# Designing a minibinder against the Sakacin A production response regulator

The target is the Sakacin A production response regulator from Streptococcus.

Target sequence: MQQNQAERVSQWMNQSQLCRPHFWCYFRLPSDDLDDSALAIRLYGESDNFGISVEVSFVERRRSENSLEKQNKVLNLLPFGAMYYFVQKNGISFKMDATEENRKSLLKQVKSGEVRKVLVKQDIPIETDHSLEQLIDDLLKSFDELLPFYKETKK

Starting binder sequence: SEPVLRADFLSHGLQLAAIYRYLRSSNPEGFRRFLDEIEAYLERRIEEEPDEEARRIFEEALEIIRRLKRR

This is the structural model for those sequences.
């Protein structure tokens, strides 16, 4: 059931040389429901400012009310590191600093229905002079930091 | 398992970074050296990875990197 997303990366590697801004992979444990939150990476940017965004998110389907409740459990944990929230409110999505003050405010707004969805995200810039060792460290650090938030959505 | 999830995440992160640099690079020689480094890392990681399923994930990534180098 759960795919570890290797197949999705293979698909975009067989395409033409053009990179699209929506290249992404979702990663979840085999026991997880496909509608539930996953760890994800996305390529983003253009020109010389591009990178990998790591997030805890889910693919929205028609009946996503239960998935939204699980997703918003990312607010149950204190944020740290270079994390930020990506918030959907009134059909608009925007970034918010992941501070304790904002976490508490978002918790209230989710409970009241003012905020629909909250993602937690972290960006890894990809620089042309970025060493392989630094890239590996950044990826693993981001994984380690976001993994507890992914797990929280499963509770 | 968590080791499989970690391997899958790292493997795809490296593949995405390699492809992205390939598509965006104005320095083909530098890009080729970067791919050589990823290849060498994956070869070492395969030898060091105790979990058989995670090892297979790295082996698949290695094949993809090698294909990219041939283009």
């Amino acid at each position: 059931m759960q795919q570890n997303q290797a197949e999705r990366v293979s698909q975009w590697m067989n395409q033409s040389q053009l990179c699209r801004p929506h290249f992404w992979c979702y990663f979840r444990l085999p026991s997880d429901d496909l509608d539930d939150s996953a760890l994800a990476i996305r390529l983003y940017g253009e020109s010389d400012n591009f990178g990998i965004s790591v997030e805890v998110s889910f693919v929205e389907r028609r009946r996503s009310e239960n998935s939204l409740e699980k997703q918003n459990k990312v607010l149950n944990l204190l944020p740290f590191g270079a994390m930020y929230y990506f918030v959907q409110k009134n059909g608009i999505s925007f970034k918010m600093d992941a501070t304790e003050e904002n976490r508490k405010s978002l918790l209230k707004q989710v409970k009241s229905g003012e905020v629909r969805k909250v993602l937690v995200k972290q960006d890894i810039p990809i620089e042309t002079d970025h060493s392989l060792e630094q890239l590996i460290d950044d990826l693993l650090k981001s994984f380690d930091e976001l993994l507890p938030f992914y797990k929280e959505t499963k509770k | 398992s968590e080791p499989v999830l970690r391997a899958d995440f790292l493997s795809h992160g490296l593949q995405l970074a390699a492809i992205y640099r390939y598509l965006r690079s104005s320095n083909p020689e530098g890009f080729r050296r970067f791919l050589d480094e990823i290849e060498a890392y994956l070869e070492r990681r395969i030898e060091e990875e105790p979990d058989e399923e995670a090892r297979r994930i790295f082996e698949e990534a290695l094949e993809i990197i090698r294909r990219l180098k041939r283009r």

All structures and outcomes here are computed predictions, untested by experiment.

## 1. R71→Q

What happens when the binder's C-terminal loop residue loses its charge through R71→Q?

Result: The score is about the same, and the starting design remains the current lead. The model cannot place either version reliably on the target, so there are no contacts to compare.

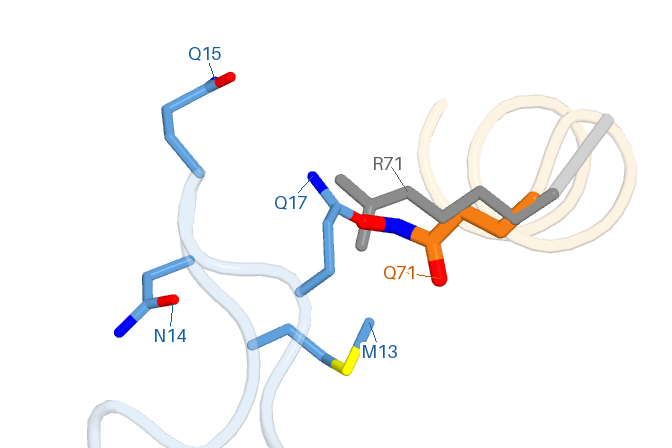
R71→Q near target M13, N14, Q15 and Q17, with the old side chain gray, the new one orange and target residues blue. Each close-up shows one of several predicted models, with close polar atoms joined by dashes; the text follows the consensus of the predictions, so the two can differ.

## 2. Y20→A

What does removing an aromatic ring from binder helix 1, with Y20→A, do?

Result: The design ranks better and becomes the current lead. With tyrosine the binder has no dependable placement, whereas A20 rests against target F50 and I126. A methyl group probably fits this hydrophobic spot where a ring is too bulky.

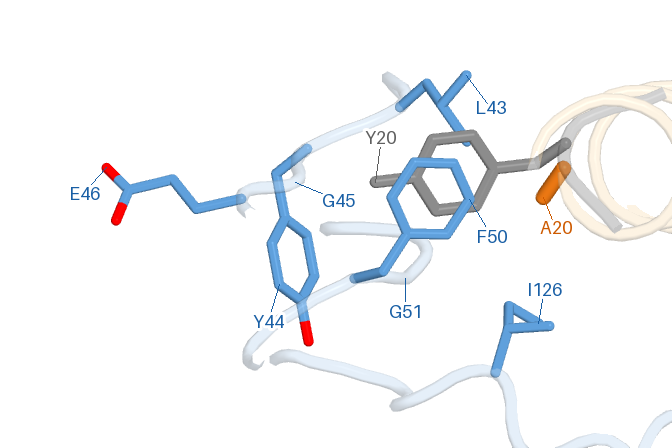
Y20→A with target residues including L43, F50 and I126.

## 3. F34→I

Can one hydrophobic residue stand in for another in binder helix 2, as in F34→I?

Result: This design scores far below the current lead and is dropped. F34 only grazes target L132 and L135, yet with isoleucine the binder's placement becomes uncertain. Such light contacts do not explain the loss; the ring may support the binder's own fold.

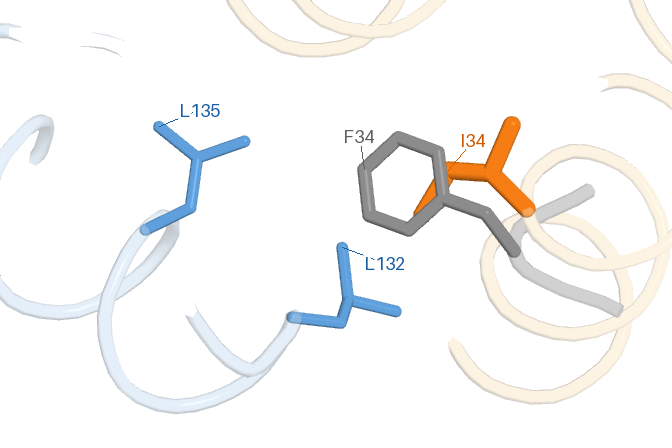
F34→I beside target L132 and L135.

## 4. D8→S

Does it matter if D8→S takes a negative charge off binder helix 1?

Result: Predicted affinity is essentially unchanged, and the current lead keeps D8. Aspartate and serine both lie against target F27, which suggests that this contact does not need the charge.

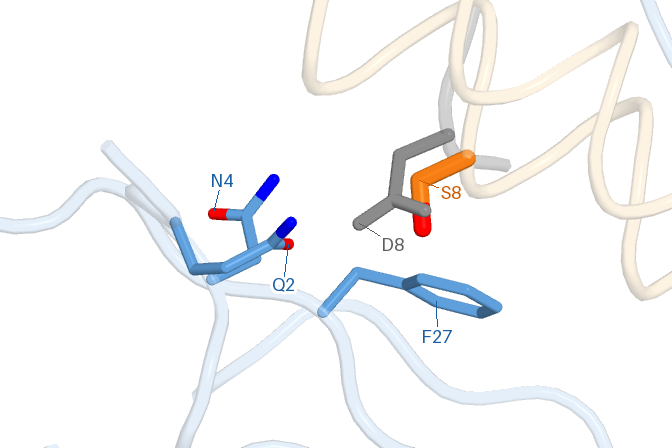
D8→S with target Q2, N4 and F27.

## 5. E60→Y

How does the design respond to an aromatic ring on binder helix 3, introduced by E60→Y?

Result: It ranks about level with the current lead, and the mutation is not kept. Neither residue makes lasting contact with the target, so the ring presumably has nothing to engage.

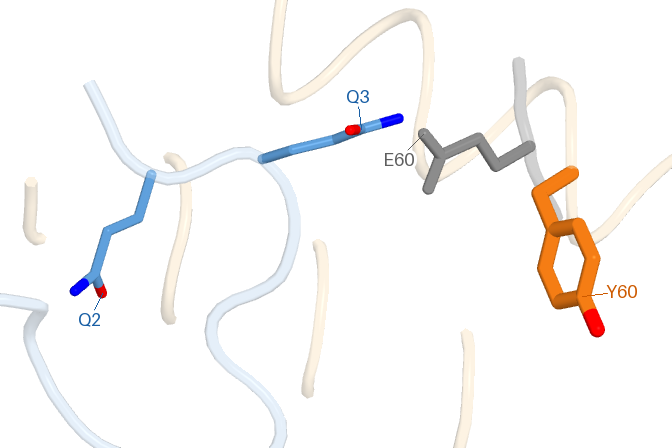
E60→Y with target Q2 and Q3.

## 6. L10→Y

What if L10→Y puts a larger side chain on binder helix 1?

Result: By the model, this design is less likely to bind, so L10 stays. Leucine meets target I136, L139 and L140, while tyrosine retains only L140. A flat ring seems to match this aliphatic stretch of target helix less well than a branched chain.

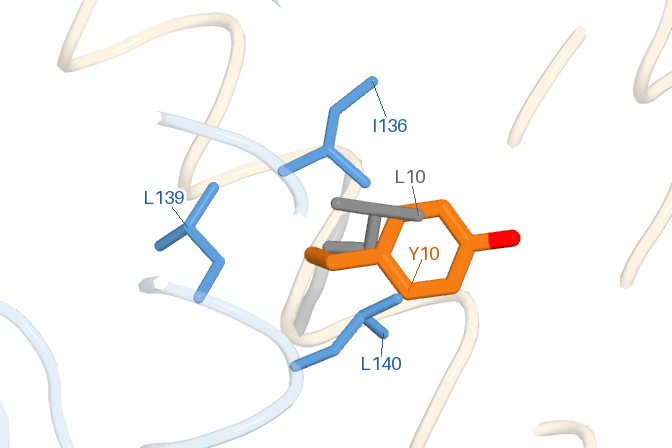
L10→Y beside target I136, L139 and L140.

## 7. F34→L

Leucine branches farther from the backbone than isoleucine. How does the binder fare with F34→L?

Result: It is inferior by the score, and F34 stays. L34 presses on target L135, which the ring only brushed. Binder R24 gains contacts with target D48 and E127, and binder Y41 reaches target L132 as binder I38 loses it. Since both aliphatic replacements fall short, the ring may help hold the binder's helices in position.

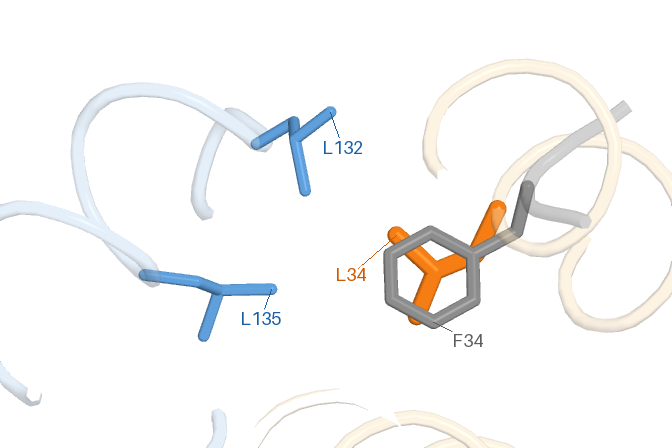
F34→L beside target L132 and L135.

## 8. A20→F

What does binder position 20 make of a ring without tyrosine's hydroxyl, through A20→F?

Result: The design ranks worse, and A20 is retained. Alanine's contacts with target F50 and I126 give way to a complex the model cannot settle on. Both rings behave this way, pointing to bulk as the likely obstacle.

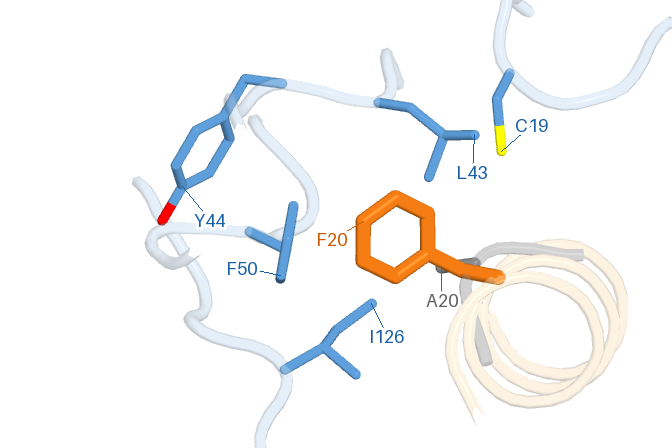
A20→F with target residues including L43, F50 and I126.

## 9. R24→K

Does exchanging one positive side chain for another in binder helix 1, R24→K, make a difference?

Result: Predicted affinity is higher, and this becomes the current lead. Arginine lies on target F50 and hydrogen-bonds to the target's I126 backbone. Lysine keeps that bond, adds another to the target's D48 backbone and forms a salt bridge with target E127. Its compact charged tip may suit this cluster of oxygens well enough to outweigh binder R21's lost hydrogen bonds to the target backbone at E127 and H130.

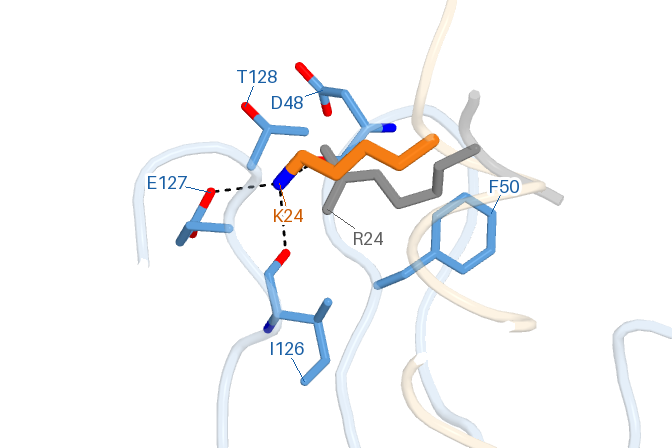
R24→K with target D48, F50, I126, E127 and T128.

## 10. D8→K

What follows from reversing a charge on the binder with D8→K?

Result: The design scores below the current lead and is set aside. Lysine touches target F27 as aspartate does. Elsewhere, binder R21 and K24 gain contacts with target T128 and E127 respectively, while binder L16 loses target W12. These mixed shifts offer no clear cause.

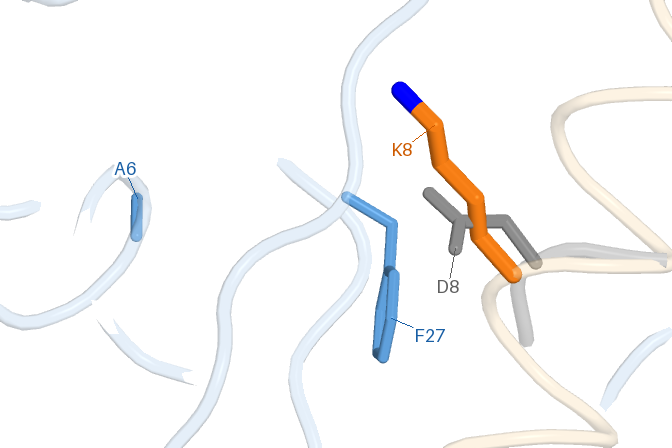
D8→K with target A6 and F27.

## 11. L16→G

Binder L16 sits on the face of helix 1 that meets the target. What happens when L16→G removes its side chain?

Result: The design ranks far better and takes over as the current lead. Leucine contacts target W12, I41, R42, L43 and I52, whereas glycine merely skims target F23, L43 and I52. Leucine may have been propping the helix away from the target's sheet. A residue with many contacts is not necessarily a good fit.

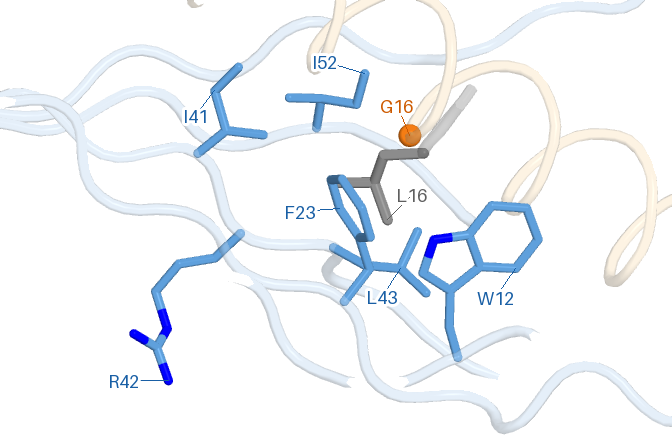
L16→G with target W12, F23, I41, R42, L43 and I52.

## 12. G13→A

About one turn earlier on the same binder helix, what does adding a methyl group with G13→A do?

Result: This design is superior by the score and becomes the current lead. Glycine lightly touches target I41, I52 and L139, while alanine settles against L139. Binder L14, A20 and L23 gain target I136, L43 and C19 respectively, although binder L10 and L14 lose target L139 and binder A17 loses target L135. The methyl plausibly fills a small gap, and alanine also favors a helix more than glycine does.

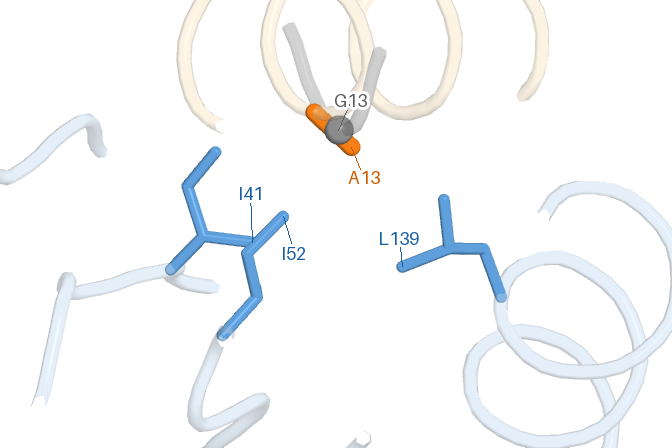
G13→A with target I41, I52 and L139.

## 13. R21→I

How does trading charge for a hydrophobic branch in binder helix 1, R21→I, play out?

Result: The score hardly moves, so R21 stays. Both residues contact target F50 and I126. Isoleucine gives up the hydrogen bond to the target's E127 backbone but reaches target T128, and binder I19, K24 and S25 pick up contacts too. Gains and losses may cancel.

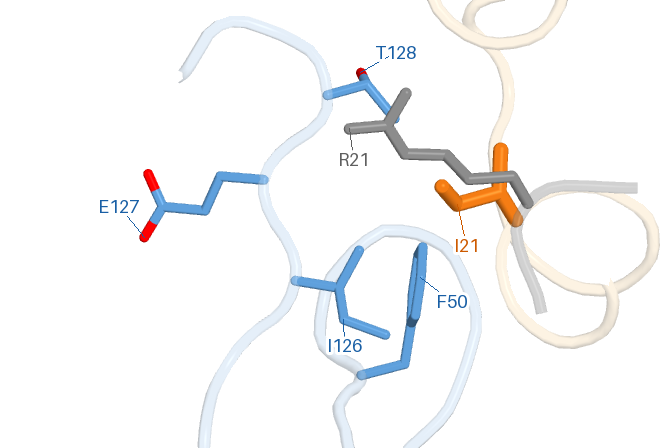
R21→I with target F50, I126, E127 and T128.

## 14. E53→D

Does shortening an acidic side chain on binder helix 3, E53→D, change anything?

Result: The design roughly ties with the current lead and is not adopted. Neither acid engages the target consistently. Binder L23 loses its contact with target C19, at no apparent cost.

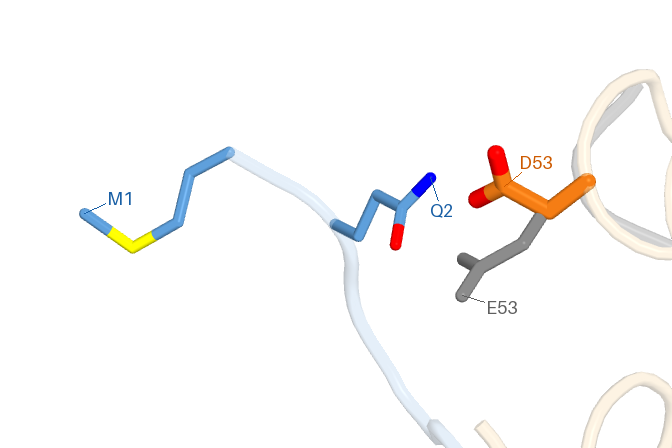
E53→D with target M1 and Q2.

## 15. D8→Q

What about a longer, neutral side chain on the binder, through D8→Q?

Result: Predicted affinity is lower, and D8 remains. In the current lead, aspartate touches target Q5 and F27; glutamine keeps only F27. Binder L10 loses target I136 and binder H12 loses target V9, though binder I19 gains target F23. Serine was tolerated in an earlier lead and lysine was not, so length may matter more here than charge.

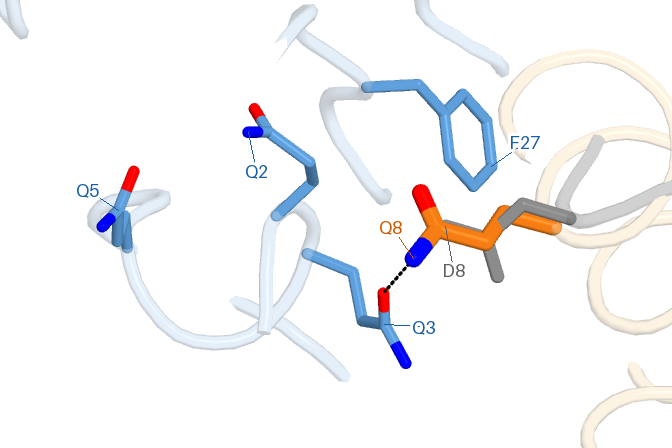
D8→Q with target Q2, Q3, Q5 and F27.

## 16. L10→F

How does a wholly hydrophobic ring do at binder position 10, with L10→F?

Result: The design ranks far worse and is discarded. Leucine touches target I136 and L140, while phenylalanine touches L139 and L140. Binder R6 also loses target L140, and binder L14 loses target I136. Taken with tyrosine's result, this suggests that rings disrupt the fit between the binder and target helices.

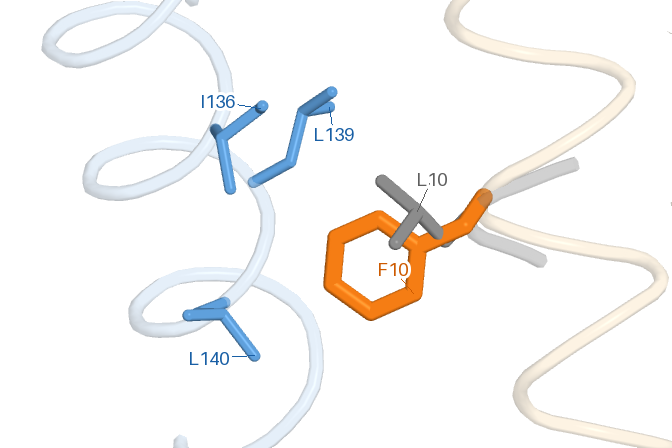
L10→F beside target I136, L139 and L140.

## 17. A20→L

What does a medium-sized aliphatic side chain do at binder position 20, through A20→L?

Result: The model finds this design less likely to bind, and alanine stays. Leucine keeps the contacts with target L43 and F50 and adds G51, but binder H12 loses target V9. Like the rings tried here, it probably takes up too much room.

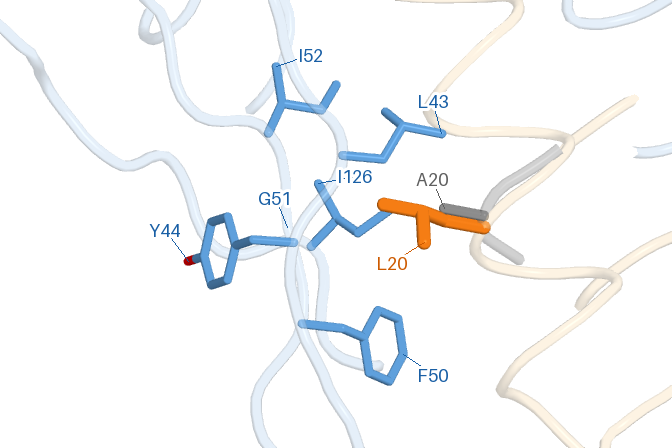
A20→L with target residues including L43, F50 and G51.

## 18. F9→L

What happens when F9→L swaps a ring on binder helix 1 for a smaller hydrophobic side chain?

Result: The design scores below the current lead, which keeps F9. Phenylalanine spans target F27, I41, V54, L139 and F143, while leucine misses V54 and L139. Binder L5 and L10 gain contacts, and binder F34 loses target L135. The ring's reach appears to matter in this pocket between the target's sheet and helix.

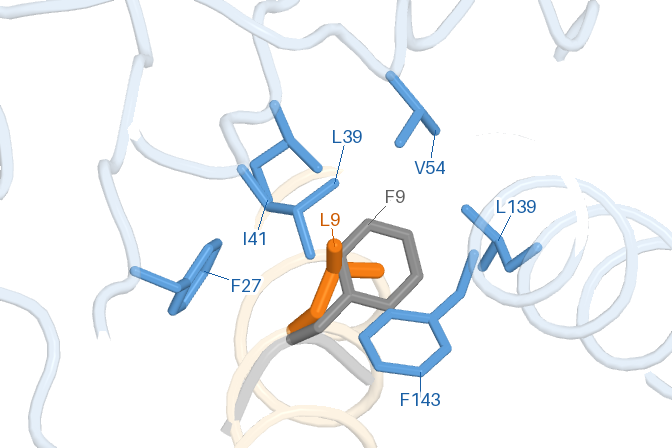
F9→L with target F27, L39, I41, V54, L139 and F143.

## The best design

The best design carries Y20→A, R24→K, L16→G and G13→A. It ranks far better than the start, and its interface is predicted with confidence.

Final binder sequence: SEPVLRADFLSHALQGAAIARYLKSSNPEGFRRFLDEIEAYLERRIEEEPDEEARRIFEEALEIIRRLKRR

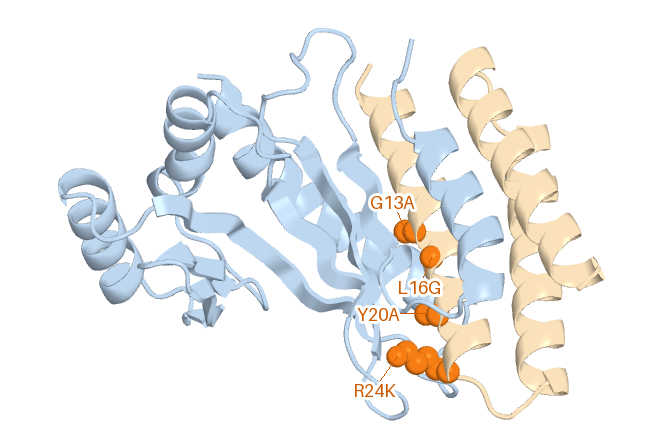
The whole final complex, with the target pale blue, the binder pale orange and side chains that differ from the start as orange spheres.

## What this target wants from a binder

The predictions favor an interface carried by binder helix 1, laid along a largely hydrophobic surface of target strands and helices. They prefer phenylalanine at binder position 9, reaching from target F27 to L139, and leucine at 10, against target I136 and L140. Farther along they favor small side chains: alanine at 13, glycine at 16 and alanine at 20.

Polar residues flank this core. In the final model, binder E2 and R6 form salt bridges with target K151 and D144 respectively, though no mutation tests them. A short side chain suits binder position 8. Lysine is preferred to arginine at 24, although its partners shift: in the final model it hydrogen-bonds to the target's G45 backbone and lies against S47 and F50.

Binder helix 2 covers target L132, L135 and I136, with phenylalanine favored at binder position 34. Binder helix 3 touches target M13 through R67 and L68, while the mutations at binder positions 53 and 60 make little difference.

The predictions argue against rings at binder position 10, bulk at 16 or 20, long side chains at 8, and aliphatic replacements for F9 or F34.